Binder mutations against a Sarcocystidae YOU2 family zinc finger protein

The target is the YOU2 family small eukaryotic C2C2 zinc finger protein from Sarcocystidae, or possibly one domain of it.

Target sequence: MAFGSDSPSGRYASLEEGARSFQKKFEDMISTLTKKTLPIQRKAFECCVSCFDLHKDDHVKIGDCMTKCHQPGEAIMRSLQTETEVLQSKLEACQKTCYTRFAQPDKSADSAKFEAEREKCFTQCFAEVEPFLSEVAHRVTRRIDEASP

Starting minibinder sequence: MSLEAARRRLAKLRAKLKKALKDDSDDGEDDDDTMQKIMMLLMQIMKMTVAIFFLFLIGSDDDDDDD

Structure prediction before any mutation:
Amino acid sequence: MAFGSDSPSGRYASLEEGARSFQKKFEDMISTLTKKTLPIQRKAFECCVSCFDLHKDDHVKIGDCMTKCHQPGEAIMRSLQTETEVLQSKLEACQKTCYTRFAQPDKSADSAKFEAEREKCFTQCFAEVEPFLSEVAHRVTRRIDEASP
Amino acid sequence: MSLEAARRRLAKLRAKLKKALKDDSDDGEDDDDTMQKIMMLLMQIMKMTVAIFFLFLIGSDDDDDDD
């Protein structure tokens, strides 16, 4: 029995299951990416320490130097921010479709069936966006690897 | 915002989402309000999780001004 495992086909039994699965996968992705940035982070601080040795008491040059030290990490952060905004837009677009489709109950339909179909629509949005989450993880991981010492 | 403040806010958002998911069958509101609340909380959780990533990576994100 493959309980609680990934749902590659995107079949969630409930809104709660879909939302919790998406939340956990997103948070796990960020945690994994954070761990992968540790060498980049260490190198950035080593670079900052060197700025003080190079420029002594020139605080303007030290500040400019340290800003450059952080540029590789900042590029990774911007990439993740952009990818996350696309994820949110995809999820929002799918859910806006569900809001529109189920804006008014069909009077000929059973009320319980109407609510079940509406919940299913929103639930399926999580399954639809989930493969893009894997792609984000892959792309950002590649950028971290390219920036690593 | 500090890393500790961001982590505290994320914990509050997680708790709110957990409650909203448990209440989705018997909230006193329509399902639209419950689903909108769930989506809003998820979006906020995603944003805060990324903000924590920024704060951790460079020590001070200065995204700042949400107040």

All structures and binding effects here are model predictions, so experiments might show something different.

The first candidate puts F56W in the binder's second helix and scores level with the starting design, which remains the reference. Phenylalanine rests against the target's T34, L38 and Q41. Tryptophan keeps these, reaches T37 and adds a backbone hydrogen bond with Q41, so the larger ring appears to fit without offering an advantage.

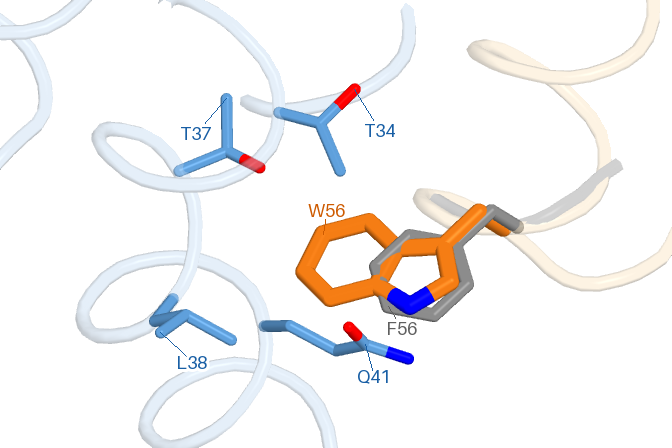
F56W beside target T34, T37, L38 and Q41, with the old side chain gray, the new one orange and target residues blue. In every panel, a dashed line is a polar contact in that particular model; only those that persist from model to model count as bonds in the text.

M39D with F53W, both in the second helix, is far inferior by the score and is dropped. Aspartate at 39 keeps the target's Q95 but loses F126, plausibly because a short, charged side chain suits an aromatic neighbor poorly. W53 retains the old contacts, including target L33, M77 and L80, and hydrogen-bonds to T34. Either mutation could be responsible.

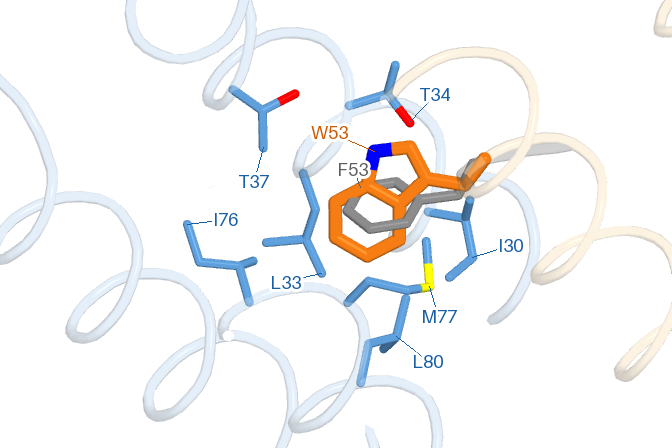
F53W among target I30, L33, T34, T37, I76, M77 and L80.

Combining L21N and D24W in the first helix with M46L in the second is predicted to be very harmful, so the reference stands. N21 loses the target's A19, while W24 replaces a like-charge approach to E119 with a hydrogen bond and touches L15. L46 holds target F22 and F26 but loses L87 and Q88. Reduced nonpolar contact at 21 and 46 may outweigh any gain at 24.

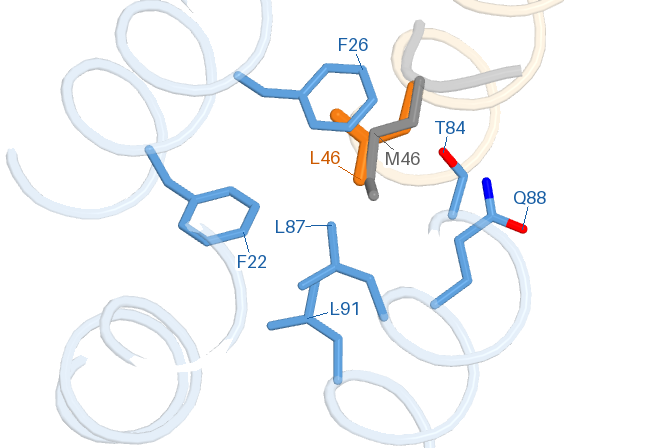
M46L with target F22, F26, T84, L87, Q88 and L91.

M46I alone is predicted to be harmless, though it does not displace the reference. Isoleucine keeps the target's F22, F26 and Q88 and gives up L87, while the binder's V50 loses F26. Methionine's full reach therefore seems dispensable here.

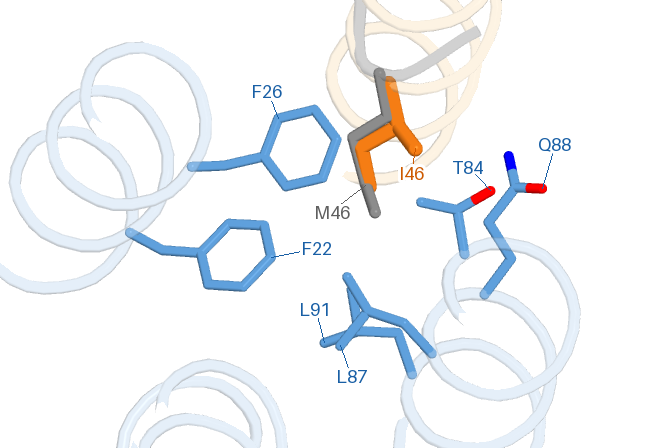
M46I with target F22, F26, T84, L87, Q88 and L91.

A candidate carrying D32S, M43H and M46F, all in the second helix, scores far below the reference and is discarded. The model cannot place it reliably, so its contacts are unknown. Serine cannot make D32's salt bridge to target R118, and rigid rings may fit badly where flexible methionines lay against target F26, Q88 and L91, but neither idea is tested separately.

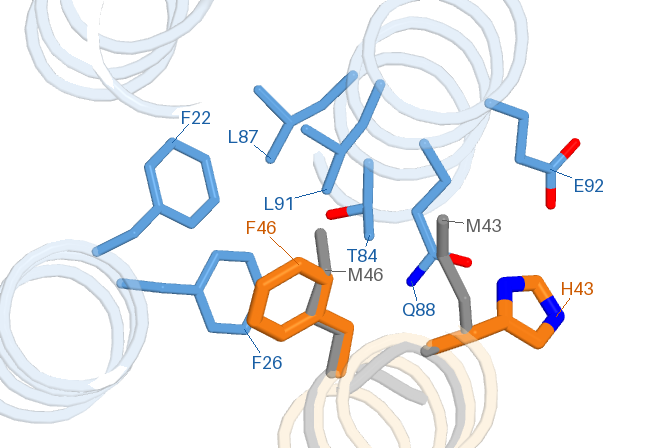
M46F and M43H with target F22, F26, T84, L87, Q88, L91 and E92.

With M39F, the binder is more likely to bind, by the model, and this becomes the reference. Methionine touched the target's Q95 and F126, whereas phenylalanine lies against L91, E92 and Q95. A broad ring may cover this surface better, even though the binder's Q36 loses its backbone hydrogen bond with target Y99.

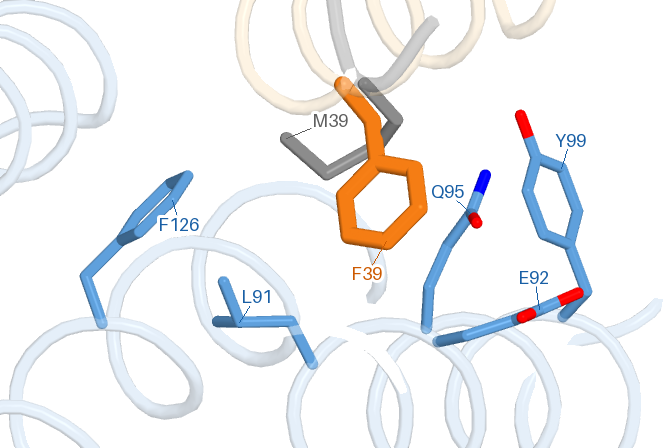
M39F near target L91, E92, Q95, Y99 and F126.

Next come Q36D and T49L in the second helix, which together score above the reference and are carried forward. D36 trades contact with the target's Y99 for a hydrogen bond to Q95. L49 keeps target F26 and I30 and extends to E27, and leucine plausibly suits this largely nonpolar patch better than threonine. The gain cannot be split between the two.

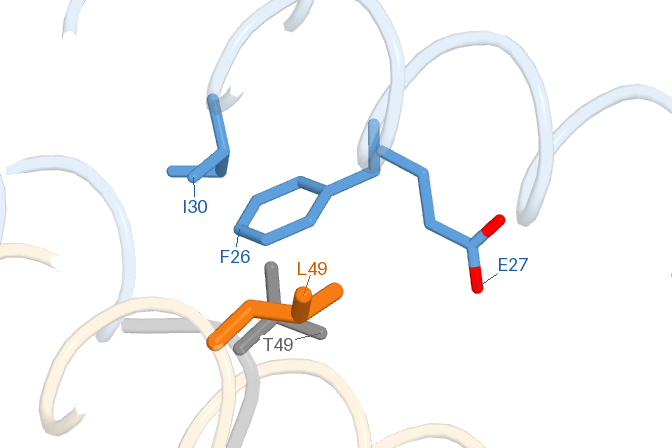
T49L against target F26, E27 and I30.

L49V is inferior by the score, so leucine stays. Valine touches the same target residues, F26, E27 and I30, but the binder's M46 loses target L87, and its F53 loses L33 and I76. The shorter, beta-branched side chain may seat the helix less well.

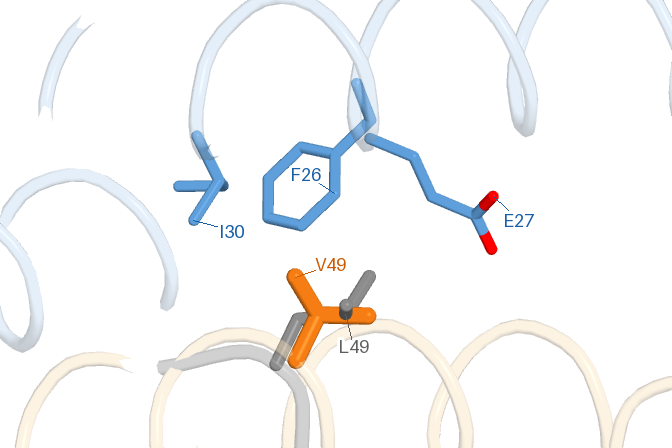
L49V against target F26, E27 and I30.

F39Q and F53W, together with D67Q at the binder's C-terminus, make a candidate that is much less likely to bind, by the model, and it is set aside. F39 in the current reference touches the target's Q95, F122, C125 and F126, while glutamine offers only a hydrogen bond to Q95. W53 keeps its neighbors and hydrogen-bonds to target T37, and position 67 has no lasting contact either way. Lost aromatic contact and crowding at 53 are both possible causes.

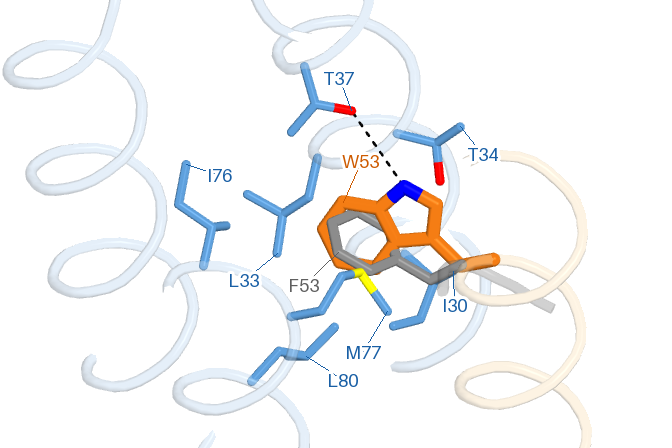
F53W surrounded by target I30, L33, T34, T37, I76, M77 and L80.

The pair D32A and V50N scores far below the reference and goes no further. A32 loses the target's Y99, and N50 only grazes Q88, where valine sat against L80, Q81 and T84. The whole binder shifts, breaking the salt bridge from its R14 to target E27 and forming one from its R7 instead. A polar amide may be unwelcome in valine's niche, though D32A could contribute.

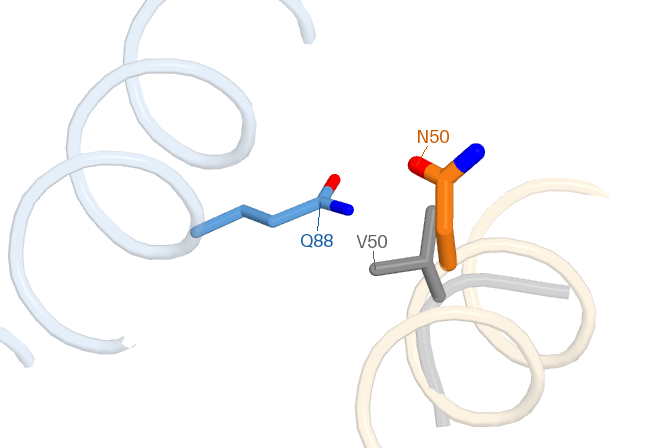
V50N near target Q88, with the old binder laid onto the new pose.

D24L and S25R in the first helix, plus D31R in the second, are predicted to be helpful and give a new reference. D24 and D31 sat near the target's like-charged E119 and E115, respectively. Now L24 touches target L15, R31 forms a salt bridge with E119, and R25 forms one with E16, where serine had no stable partner. Better charge matching to this acidic region is a likely explanation, although no mutation is isolated.

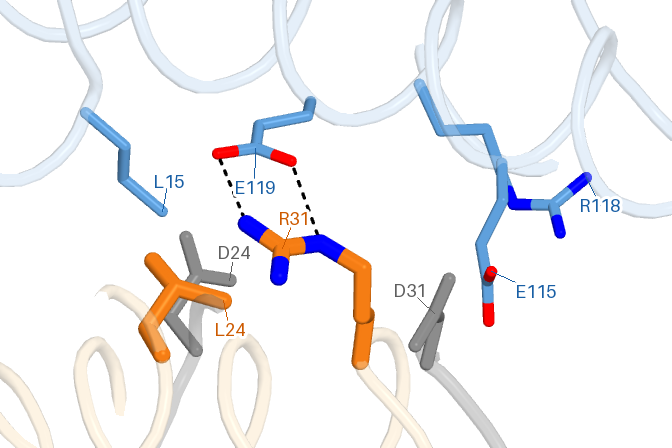
D31R and D24L with target L15, E115, R118 and E119.

A5K in the first helix, with D61F and D63P in the tail, leaves the score essentially unchanged and is not kept. None of these positions holds a steady target contact before or after, which probably explains the indifference.

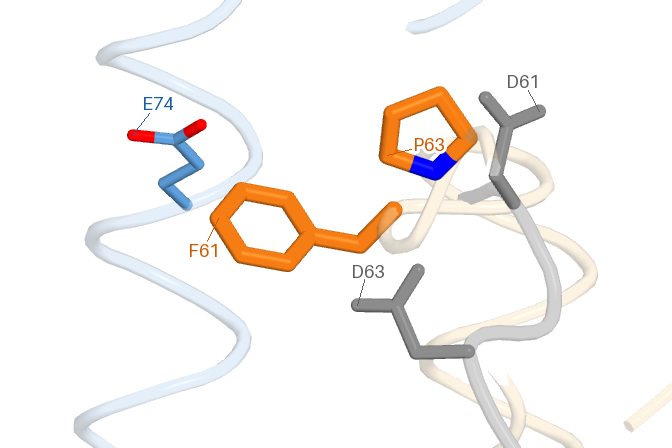
D61F and D63P with target E74, the old binder laid onto the new pose.

K19E in the first helix and G28E in the connecting loop also score about even, and the reference is retained. Neither position engages the target in either form, so added negative charge seems tolerable away from the interface.

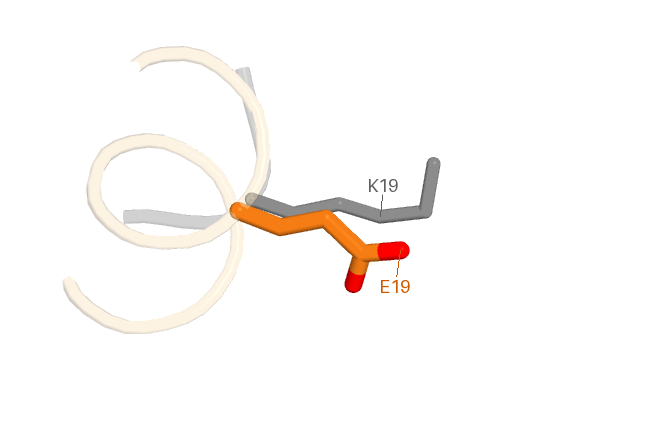
K19E, with no target residue close enough to be drawn.

The model rates M35I with I58M, both in the second helix, as harmless, and neither is adopted. I35 meets the same target residues as methionine, L15, E119 and F122. M58 keeps target E74 and exchanges G73 for H70. Both swaps preserve nonpolar character, which may be enough at these sites.

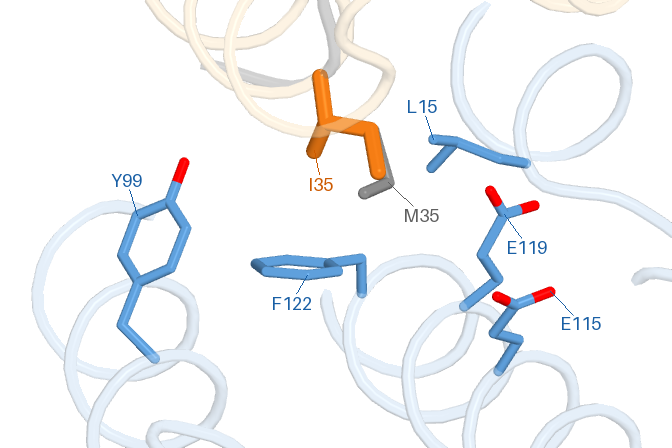
M35I with target L15, Y99, E115, E119 and F122.

L21I with F53W is predicted to be strongly harmful and is rejected. I21 keeps leucine's contacts with the target's E16 and R20. W53 gains a hydrogen bond to target T34 but loses L33 and I76, and the binder's L57 loses T37. Every candidate containing W53 has fallen far, which suggests that the ring is too bulky here, although it always comes with other mutations.

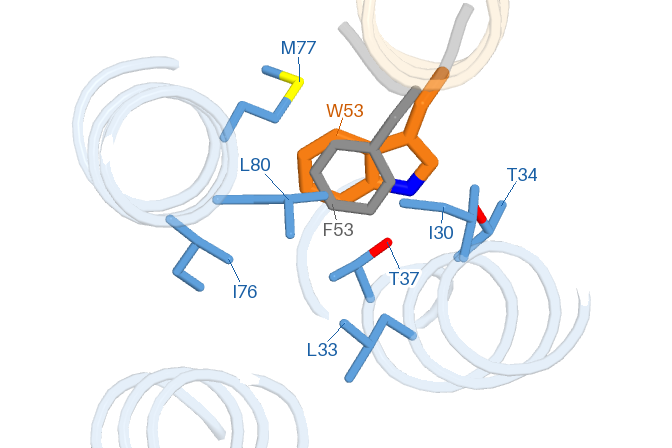
F53W within the patch of target I30, L33, T34, T37, I76, M77 and L80.

R31H with D32L is neither superior nor inferior by the score, so the reference holds. H31 loses the salt bridge to the target's E119 and only brushes R118. L32 gives up a salt bridge to target R118 and a backbone hydrogen bond with Y99, but escapes the like charge of E115 and lies against Y99, R118 and F122. Nonpolar contact may compensate, as may a new salt bridge from binder D30 to target R118.

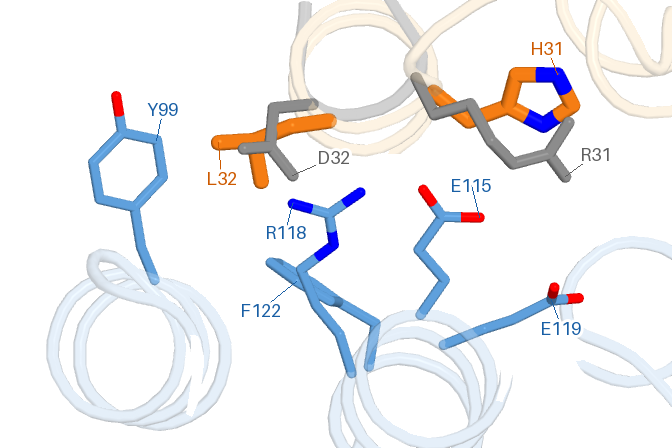
D32L and R31H with target Y99, E115, R118, E119 and F122.

F39T with F53L scores about the same as the reference and is not carried forward. T39 hydrogen-bonds to the target's Q95 but loses F122 and F126, and L53 retains only T34 and M77. The binder's L42 and L57 pick up target F22 and M77, respectively, yet the contacts do not really explain why so much loss is tolerated. Since threonine bonds to Q95 as glutamine did, the earlier fall with F39Q may owe more to W53.

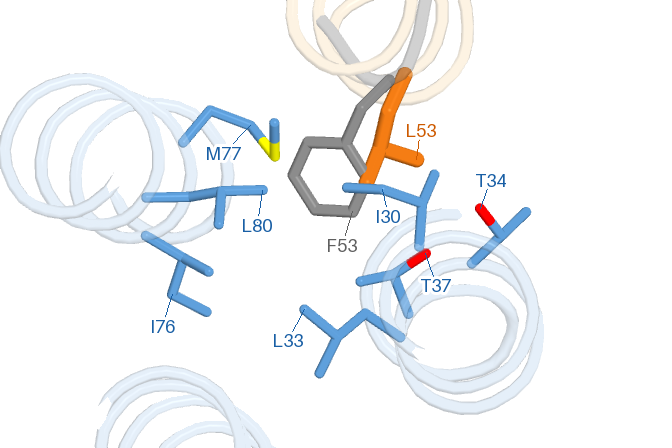
F53L with target I30, L33, T34, T37, I76, M77 and L80.

On its own, I58M makes the binder no more or less likely to bind, by the model, and isoleucine stays. Methionine again keeps the target's E74 and touches H70 in place of G73, suggesting that this end of the helix is permissive.

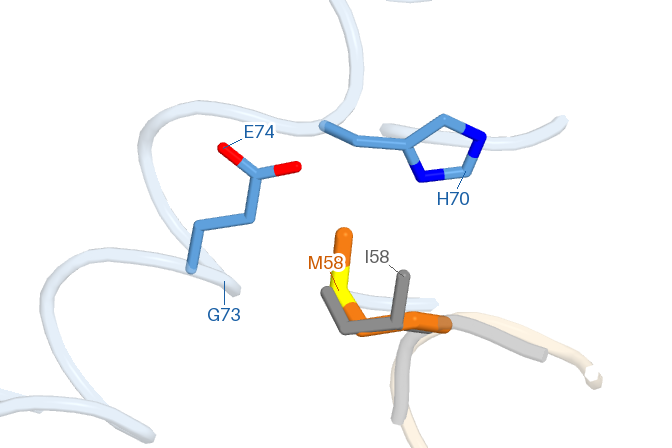
I58M near target H70, G73 and E74.

The best design overall carries D24L, S25R, D31R, Q36D, M39F and T49L. It scores far above the starting design, with a confidently predicted interface.

Final sequence: MSLEAARRRLAKLRAKLKKALKDLRDDGEDRDDTMDKIFMLLMQIMKMLVAIFFLFLIGSDDDDDDD

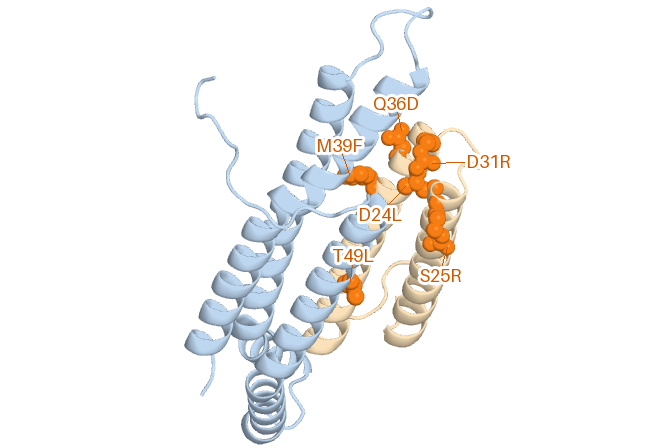
The final complex, with the target pale blue, the binder pale orange and side chains that differ from the start as orange spheres.

For this target, the predictions favor a long, mostly nonpolar face on the binder's second helix. Binder M35, F39 and L42 cover the target's L15, F122 and F126, while M43 meets Q88 and L91, and M46 and L49 meet F26. Further along, binder V50 and F53 cover the region around target L80. Phenylalanine beats methionine at 39, although threonine is tolerated alongside F53L. Leucine beats valine at 49, and methionine or isoleucine serves at 46. Positions 35, 56 and 58 accept the similar nonpolar side chains tried.

Around that face, the predictions favor matching the target's polar groups: binder R14, R25 and R31 pair with target E27, E16 and E119, and binder D36 hydrogen-bonds to Q95 and Y99. Leucine at 24 replaces an acid that sat near target E119, and either aspartate or leucine can lie against target Y99 from position 32.

The main thing to avoid is tryptophan at 53, despite its added hydrogen bonds. Asparagine at 21 or 50, aspartate at 39, very small residues at 32 and rings at 43 and 46 also deserve caution, though each appears only in combinations. The changes tried in the tail and at other positions without target contacts offer no predicted benefit.